# A nanobody against an anaerobic ribonucleotide reductase activator

The target was a bacterial anaerobic ribonucleoside-triphosphate reductase-activating protein, or possibly one domain of it. The site consisted mostly of loops, with a few helical residues.

Target sequence: MLMLSGIEPESIVDGAGIRYVIFTQGCPHNCPGCHNPQTHPFSGGAPADIPAILAELKEDPLLKGVTFSGGEPFCQAVELAELAKQIHRELPRLDITVYSGYTLEQLQQMQTPGVQELLKEADWLIDGKFLLEQRDLTLRFRGSRNQRIIDLRGPEPKIVE

Starting nanobody: QVQLQESGGGLVQPGGSLRLSCAASGSLFDIFLMGWYRQPPGKQREWVATIYITGSTLYADSVKGRFAISRDNAKNTVYLQMNDLKPEDTAVYYCNALDEYGESWGQGTQVTVSS

Co-folded model of the target and the binder:
Amino acid sequence: MLMLSGIEPESIVDGAGIRYVIFTQGCPHNCPGCHNPQTHPFSGGAPADIPAILAELKEDPLLKGVTFSGGEPFCQAVELAELAKQIHRELPRLDITVYSGYTLEQLQQMQTPGVQELLKEADWLIDGKFLLEQRDLTLRFRGSRNQRIIDLRGPEPKIVE
Amino acid sequence: QVQLQESGGGLVQPGGSLRLSCAASGSLFDIFLMGWYRQPPGKQREWVATIYITGSTLYADSVKGRFAISRDNAKNTVYLQMNDLKPEDTAVYYCNALDEYGESWGQGTQVTVSS
Repeated sequence: MLMLSGIEPESIVDGAGIRYVIFTQGCPHNCPGCHNPQTHPFSGGAPADIPAILAELKEDPLLKGVTFSGGEPFCQAVELAELAKQIHRELPRLDITVYSGYTLEQLQQMQTPGVQELLKEADWLIDGKFLLEQRDLTLRFRGSRNQRIIDLRGPEPKIVE
Repeated sequence: QVQLQESGGGLVQPGGSLRLSCAASGSLFDIFLMGWYRQPPGKQREWVATIYITGSTLYADSVKGRFAISRDNAKNTVYLQMNDLKPEDTAVYYCNALDEYGESWGQGTQVTVSS
């Protein structure tokens, strides 16, 4: 069961274009200065209404894609991978952007259920923990200089910024 | 990074039971999930079961209803209770943990199901 902290139906700051942002509940990273501290507890949040989410996605022609953010999306990788597959199947015009405090290199080595499946469905990955000492307010979609924007659409991952 | 030590493997007849243990070097409250994997002879390692910090569990279809994963926070230990064991359950069983530093593995314990 996918547990959510919230949804932002039209964001311009969580990836390219207008995004439907799904904020997952639960994050193990405990980053100082985190922008979403309400997502850290694993015991909070509410069950996702998947039919309602899909209906909202279908109704908004302005959306460029869906962003998985919140706590740590890869902590719920099984459920998010299935949702991403359904979005790609039913709404192929939408891309998938995923935020993670784990690096791509860490995620690629994980055998945790759903992680490889979610990576396969992600079009873009924004990886790296927020590091307060490296905060840079000029960065697009990122809070600190260590974080990367990675294009996963091609045969090999490509760090873009 | 957490250190993991498995125990409880051995030889058992078909239909029998075993309980595997995985002791963690630190508090389970710092570990988002722990799981069990197995590597059958001549095959790749495959996922068996996961227990999350919340107590929620997830199982591979091949073991549902026969295996149960549980945790003891006071002992910093996760268990895999294996019932109704079959020859195809023969494998080296590995414990796994995911924390803020990433994924960690134990060294494995052998389970052999043979008549």

Numbering is sequential along each chain and follows no antibody scheme. Initially, the binder's CDR1 and CDR2 covered target Phe42, with CDR1 also reaching Cys75. CDR3 met target Tyr102, Gln106 and Lys129, and shared the target's Met110–Pro113 loop mainly with the framework.

All structures were computed, so every effect on binding is a prediction rather than a measurement. Each step was compared with the best design so far, called the reference.

## The target's Met110–Pro113 loop and Phe42 patch

Step 1, E103K in CDR3, was expected to reduce affinity sharply. Binder Glu103 had rested against target Met110 and hydrogen-bonded to the backbone of Gln111 and Thr112, as well as the Thr112 side chain. The lysine variant could not be placed reliably, probably because an amine cannot replace a carboxylate as a hydrogen-bond acceptor.

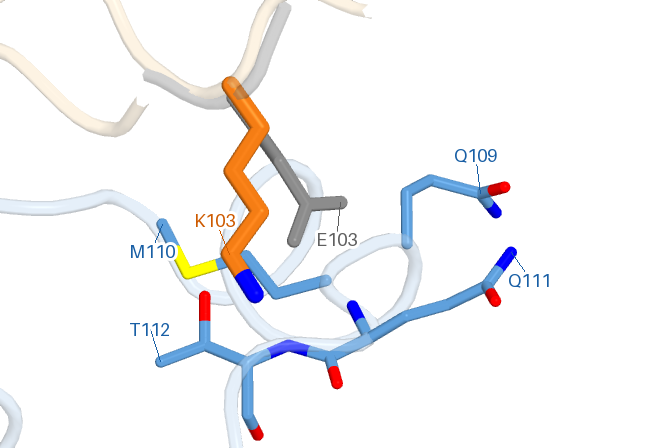
E103K laid onto the earlier pose, with the old side chain gray, the new one orange and target Gln109 to Thr112 blue. Only one of the repeated predictions is pictured each time, with dashes for its possible hydrogen bonds; the discussion ignores those that don't recur across predictions.

In step 2, the CDR2 substitution T50V was expected to enhance affinity, and it entered the reference. Threonine had only grazed target Pro113, whereas valine settled against it. Exchanging a hydroxyl for a methyl keeps the size and branching, and likely gave the proline ring a better nonpolar partner.

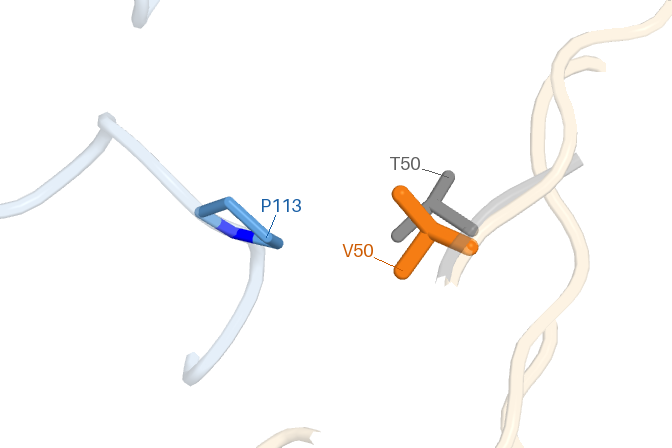
T50V beside target Pro113.

Step 3 put F32R into CDR1, with a large expected reduction in affinity. Binder Phe32 had lain against target Phe42 and Cys75, and arginine left no dependable model of the complex. This hydrophobic patch presumably offered little compensation for burying a charge.

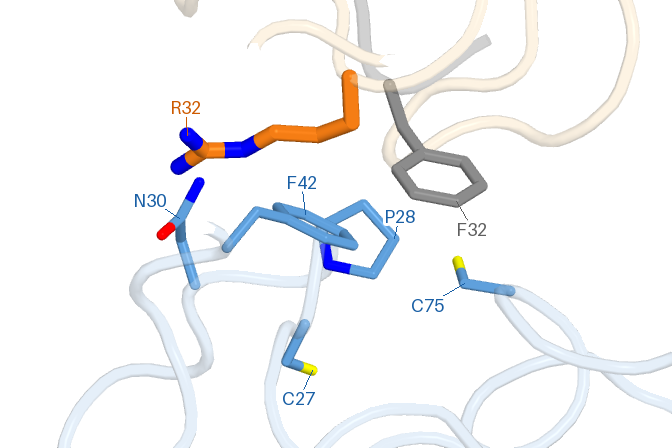
F32R with target Cys27, Pro28, Asn30, Phe42 and Cys75.

E103W, in step 4, was expected to reduce affinity greatly. With the binder's glutamate gone from the target's Met110–Thr112 stretch, the binding mode became uncertain. Tryptophan offers ample nonpolar surface but, like lysine, cannot accept those hydrogen bonds, suggesting that charge reversal was not the only difficulty here.

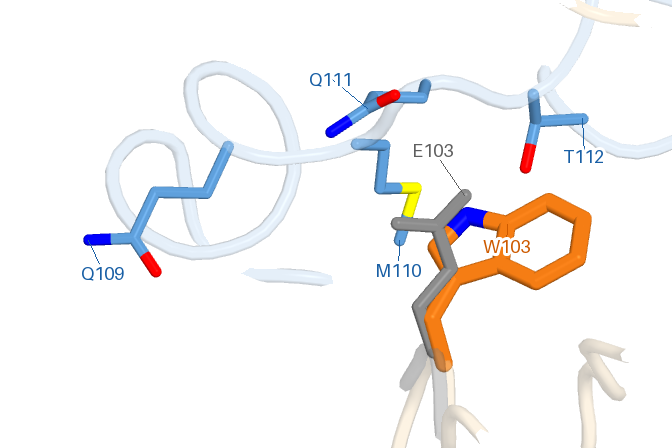
E103W laid onto the earlier pose, beside target Gln109 to Thr112.

Step 5 tried L33F in CDR1, which was expected to reduce affinity. In the reference, binder Leu33 only brushed target Thr112, while phenylalanine made fuller contact with both Thr112 and Pro113. These added contacts did not explain the result, though fitting the larger ring may have carried a cost.

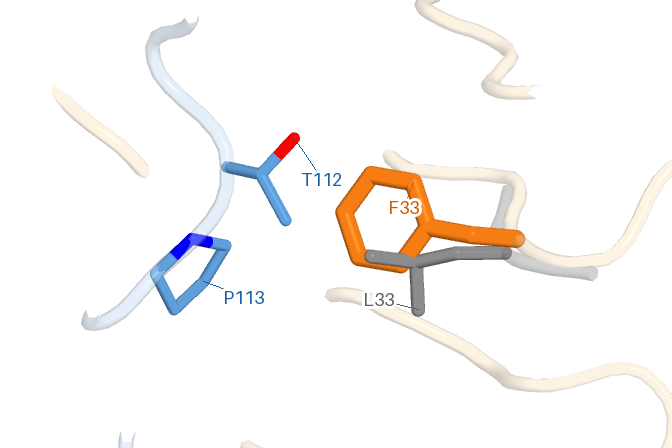
L33F with target Thr112 and Pro113.

## CDR3 near target Tyr102 and Met110

For L98Y, step 6, a steep reduction in affinity was expected. Binder Leu98 had nestled against target Tyr102 and Met110, but the variant had no trustworthy placement. Those aromatic and sulfur-containing side chains suit a leucine, and tyrosine may have been too long or too polar at its tip.

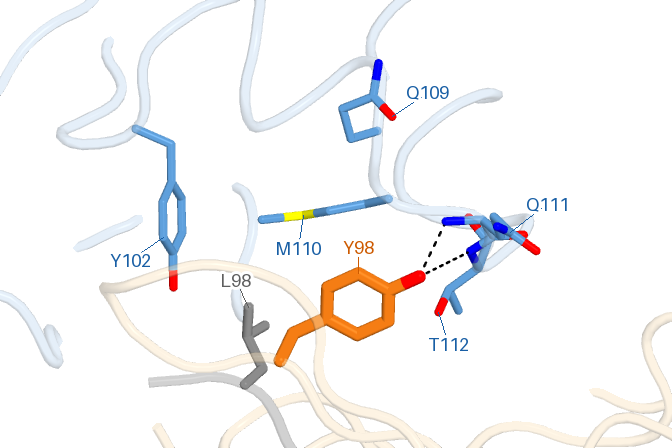
L98Y with target Tyr102 and Gln109 to Thr112.

Step 7, G102S, was also expected to reduce affinity strongly. Binder Gly102 had made only glancing contact with target Tyr102, Gln106 and Met110, yet serine left the docking unresolved. Perhaps there was no room for a side chain, or CDR3 needed a backbone shape that favors glycine.

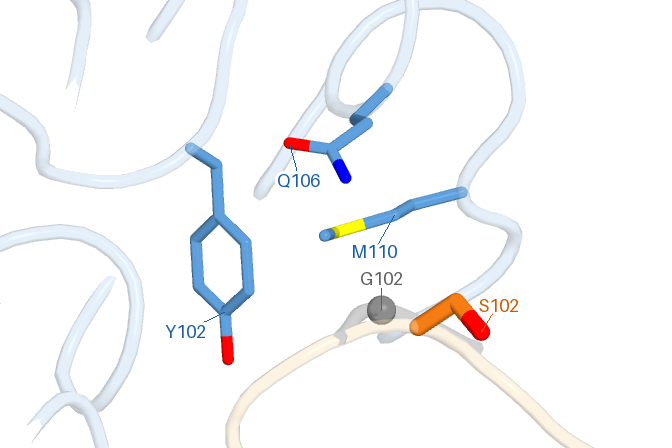
G102S with target Tyr102, Gln106 and Met110.

## Around the target's Pro28 loop

The CDR1 substitution F29N, step 8, was expected to leave affinity about unchanged and was not kept. Binder Phe29 had just skimmed target Asn30, and its replacement found no lasting partner, consistent with a position at the margin of the interface.

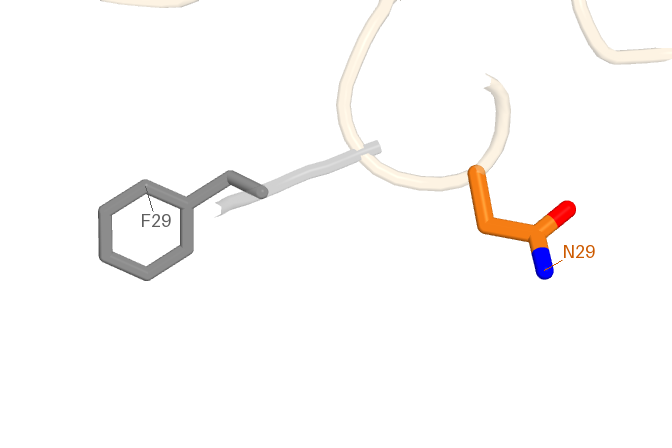
F29N, with the old binder laid onto the new pose and no target residue close enough to draw.

Step 9 introduced D30N, which was expected to enhance affinity and joined T50V in the reference. Binder Asp30 had lacked a steady contact, whereas asparagine touched target Pro28 and hydrogen-bonded to its backbone. An amide can donate a hydrogen bond to a carbonyl, which aspartate normally cannot, and this may explain the gain. Elsewhere, binder Glu100 gained contact with Pro28, binder Tyr37 lost its bond to the target's Gln111 backbone, and binder Leu98 lost contact with target Tyr102.

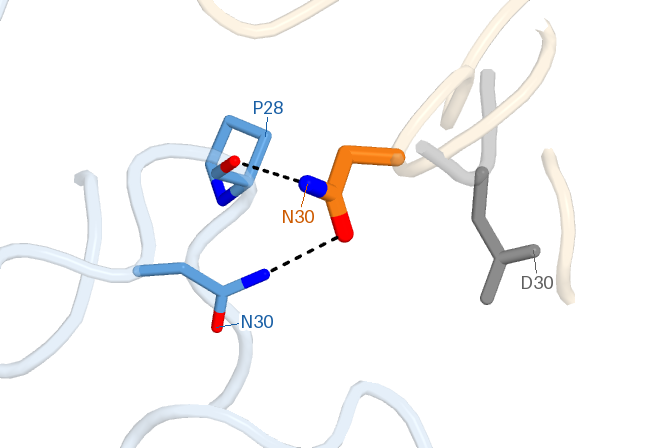
D30N with target Pro28 and Asn30.

With E100Y in CDR3, step 10 was expected to reduce affinity substantially. Binder Glu100 had touched target Pro28 and formed both a salt bridge and a backbone hydrogen bond with Lys129. Tyrosine kept the backbone bond and leaned on target His29 and Lys129, and the contacts lost in step 9 returned. The missing charge pair was a plausible cause of the drop.

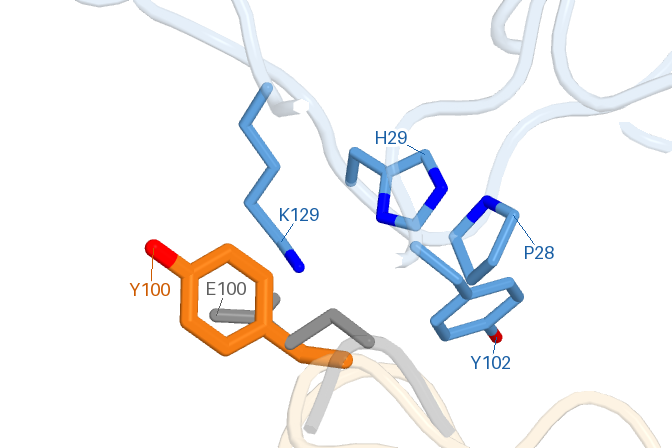
E100Y with target Pro28, His29, Tyr102 and Lys129.

## The nonpolar contacts at target Pro113, Met110 and Phe42

Step 11, V50F, was expected to reduce affinity severely. Valine's fit against target Pro113 gave way to a complex that could not be modeled with confidence. Taken with the threonine comparison, this suggested a space for something both nonpolar and small.

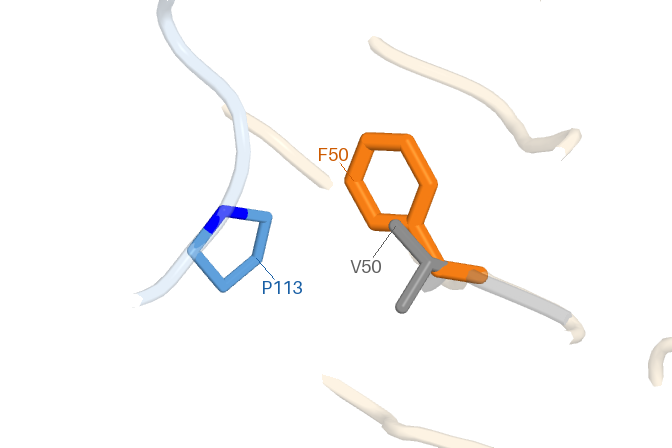
V50F beside target Pro113.

Step 12 repeated L98Y on the updated reference, and again a large reduction in affinity was expected. Binder Leu98 now lay against target Met110 and Thr112, but tyrosine still yielded no convincing arrangement. Its apparent mismatch had persisted despite the shift in neighbors.

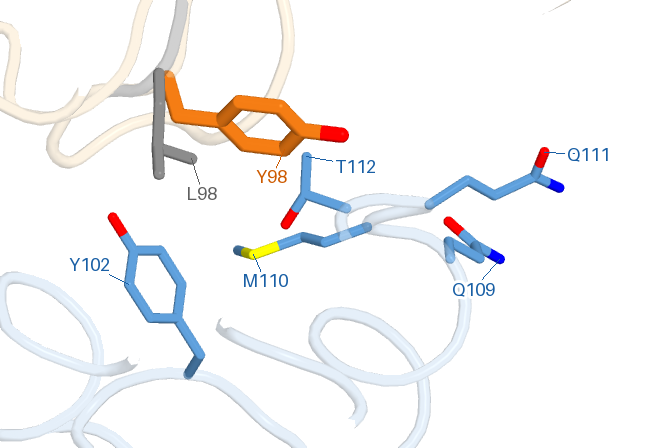
L98Y beside target Tyr102 and Gln109 to Thr112.

In step 13, F32V was expected to enhance affinity and was carried forward. Valine preserved phenylalanine's contacts with target Pro28, Phe42 and Cys75. Binder Tyr37 regained its bond to the target's Gln111 backbone, while binder Leu33 and Leu98 lost contact with target Thr112. Unlike arginine, valine kept the position hydrophobic, and its smaller size may have let the nanobody seat more comfortably.

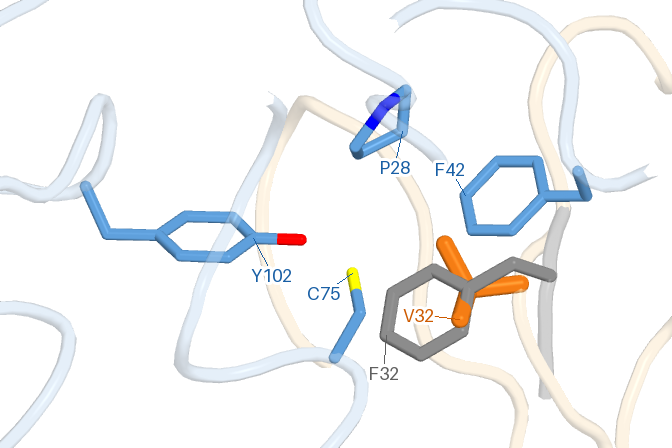
F32V with target Pro28, Phe42, Cys75 and Tyr102.

## The base of CDR1 and the contacts around target Gln111

M34I, step 14, was expected to enhance affinity, so it too became part of the reference. Neither side chain made sustained contact with the target. This position usually points into a nanobody's core, so isoleucine may have acted by adjusting CDR1. Binder Leu33 and Leu98 recovered contact with target Thr112 and Tyr102, respectively. Meanwhile, binder Asn30 stopped resting against target Pro28, and binder Tyr37 again lost its bond to target Gln111.

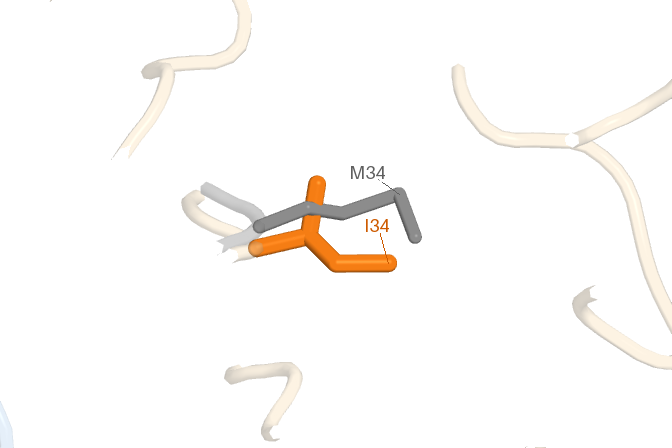
M34I, with no target residue close enough to draw.

Step 15 made the CDR3 substitution E103D, which was expected to reduce affinity sharply. Aspartate retained the contact with target Met110 and the bond to the Gln111 backbone, but lost the bonds to Thr112. In the binder's framework, Arg45 lost a hydrogen bond to target Gln111 while Tyr37 regained its own. The charge was unchanged, so the shorter reach was the likely problem.

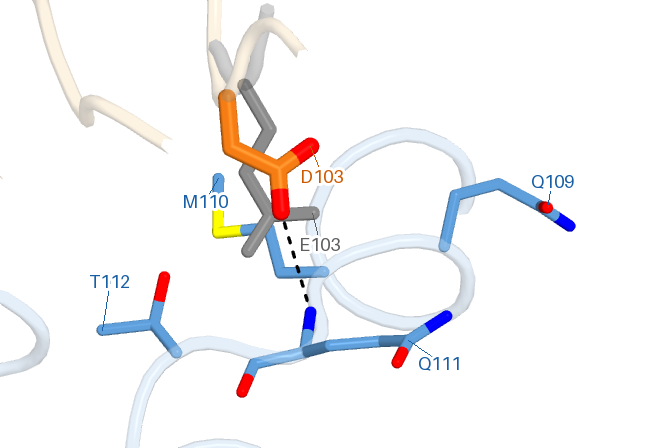
E103D with target Gln109 to Thr112.

## The whole interface

The best design combined T50V+D30N+F32V+M34I, which together were expected to enhance affinity greatly over the start, and its interface was modeled with confidence.

Final nanobody: QVQLQESGGGLVQPGGSLRLSCAASGSLFNIVLIGWYRQPPGKQREWVAVIYITGSTLYADSVKGRFAISRDNAKNTVYLQMNDLKPEDTAVYYCNALDEYGESWGQGTQVTVSS

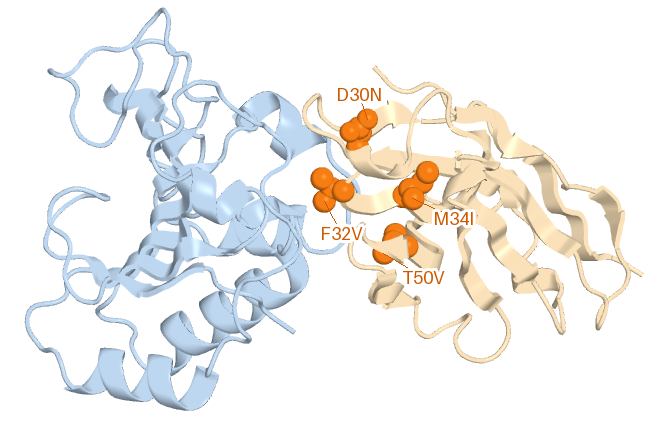
The final complex, with the target pale blue, the binder pale orange and the side chains that differ from the start as orange spheres.

The predictions favored a binder that engaged the target's Met110–Pro113 loop with glutamate at 103, long enough to bond with both Gln111 and Thr112. Binder Tyr37, Arg45, Trp47 and Trp105 supported that loop from the framework. Modest aliphatic side chains were preferred at the nonpolar contacts: valine at 50 for target Pro113, valine at 32 for the Phe42 patch, and leucines at 33 and 98 for Thr112 and Met110.

The models also favored binder Gly102, Ile34, Asn30 and Glu100, although neither Asn30 nor the Glu100 salt bridge featured in the final interface. They argued against aromatic rings at binder positions 33, 50, 98 and 100, arginine at 32, even a serine at 102, and a shorter, bulkier or positively charged residue at 103.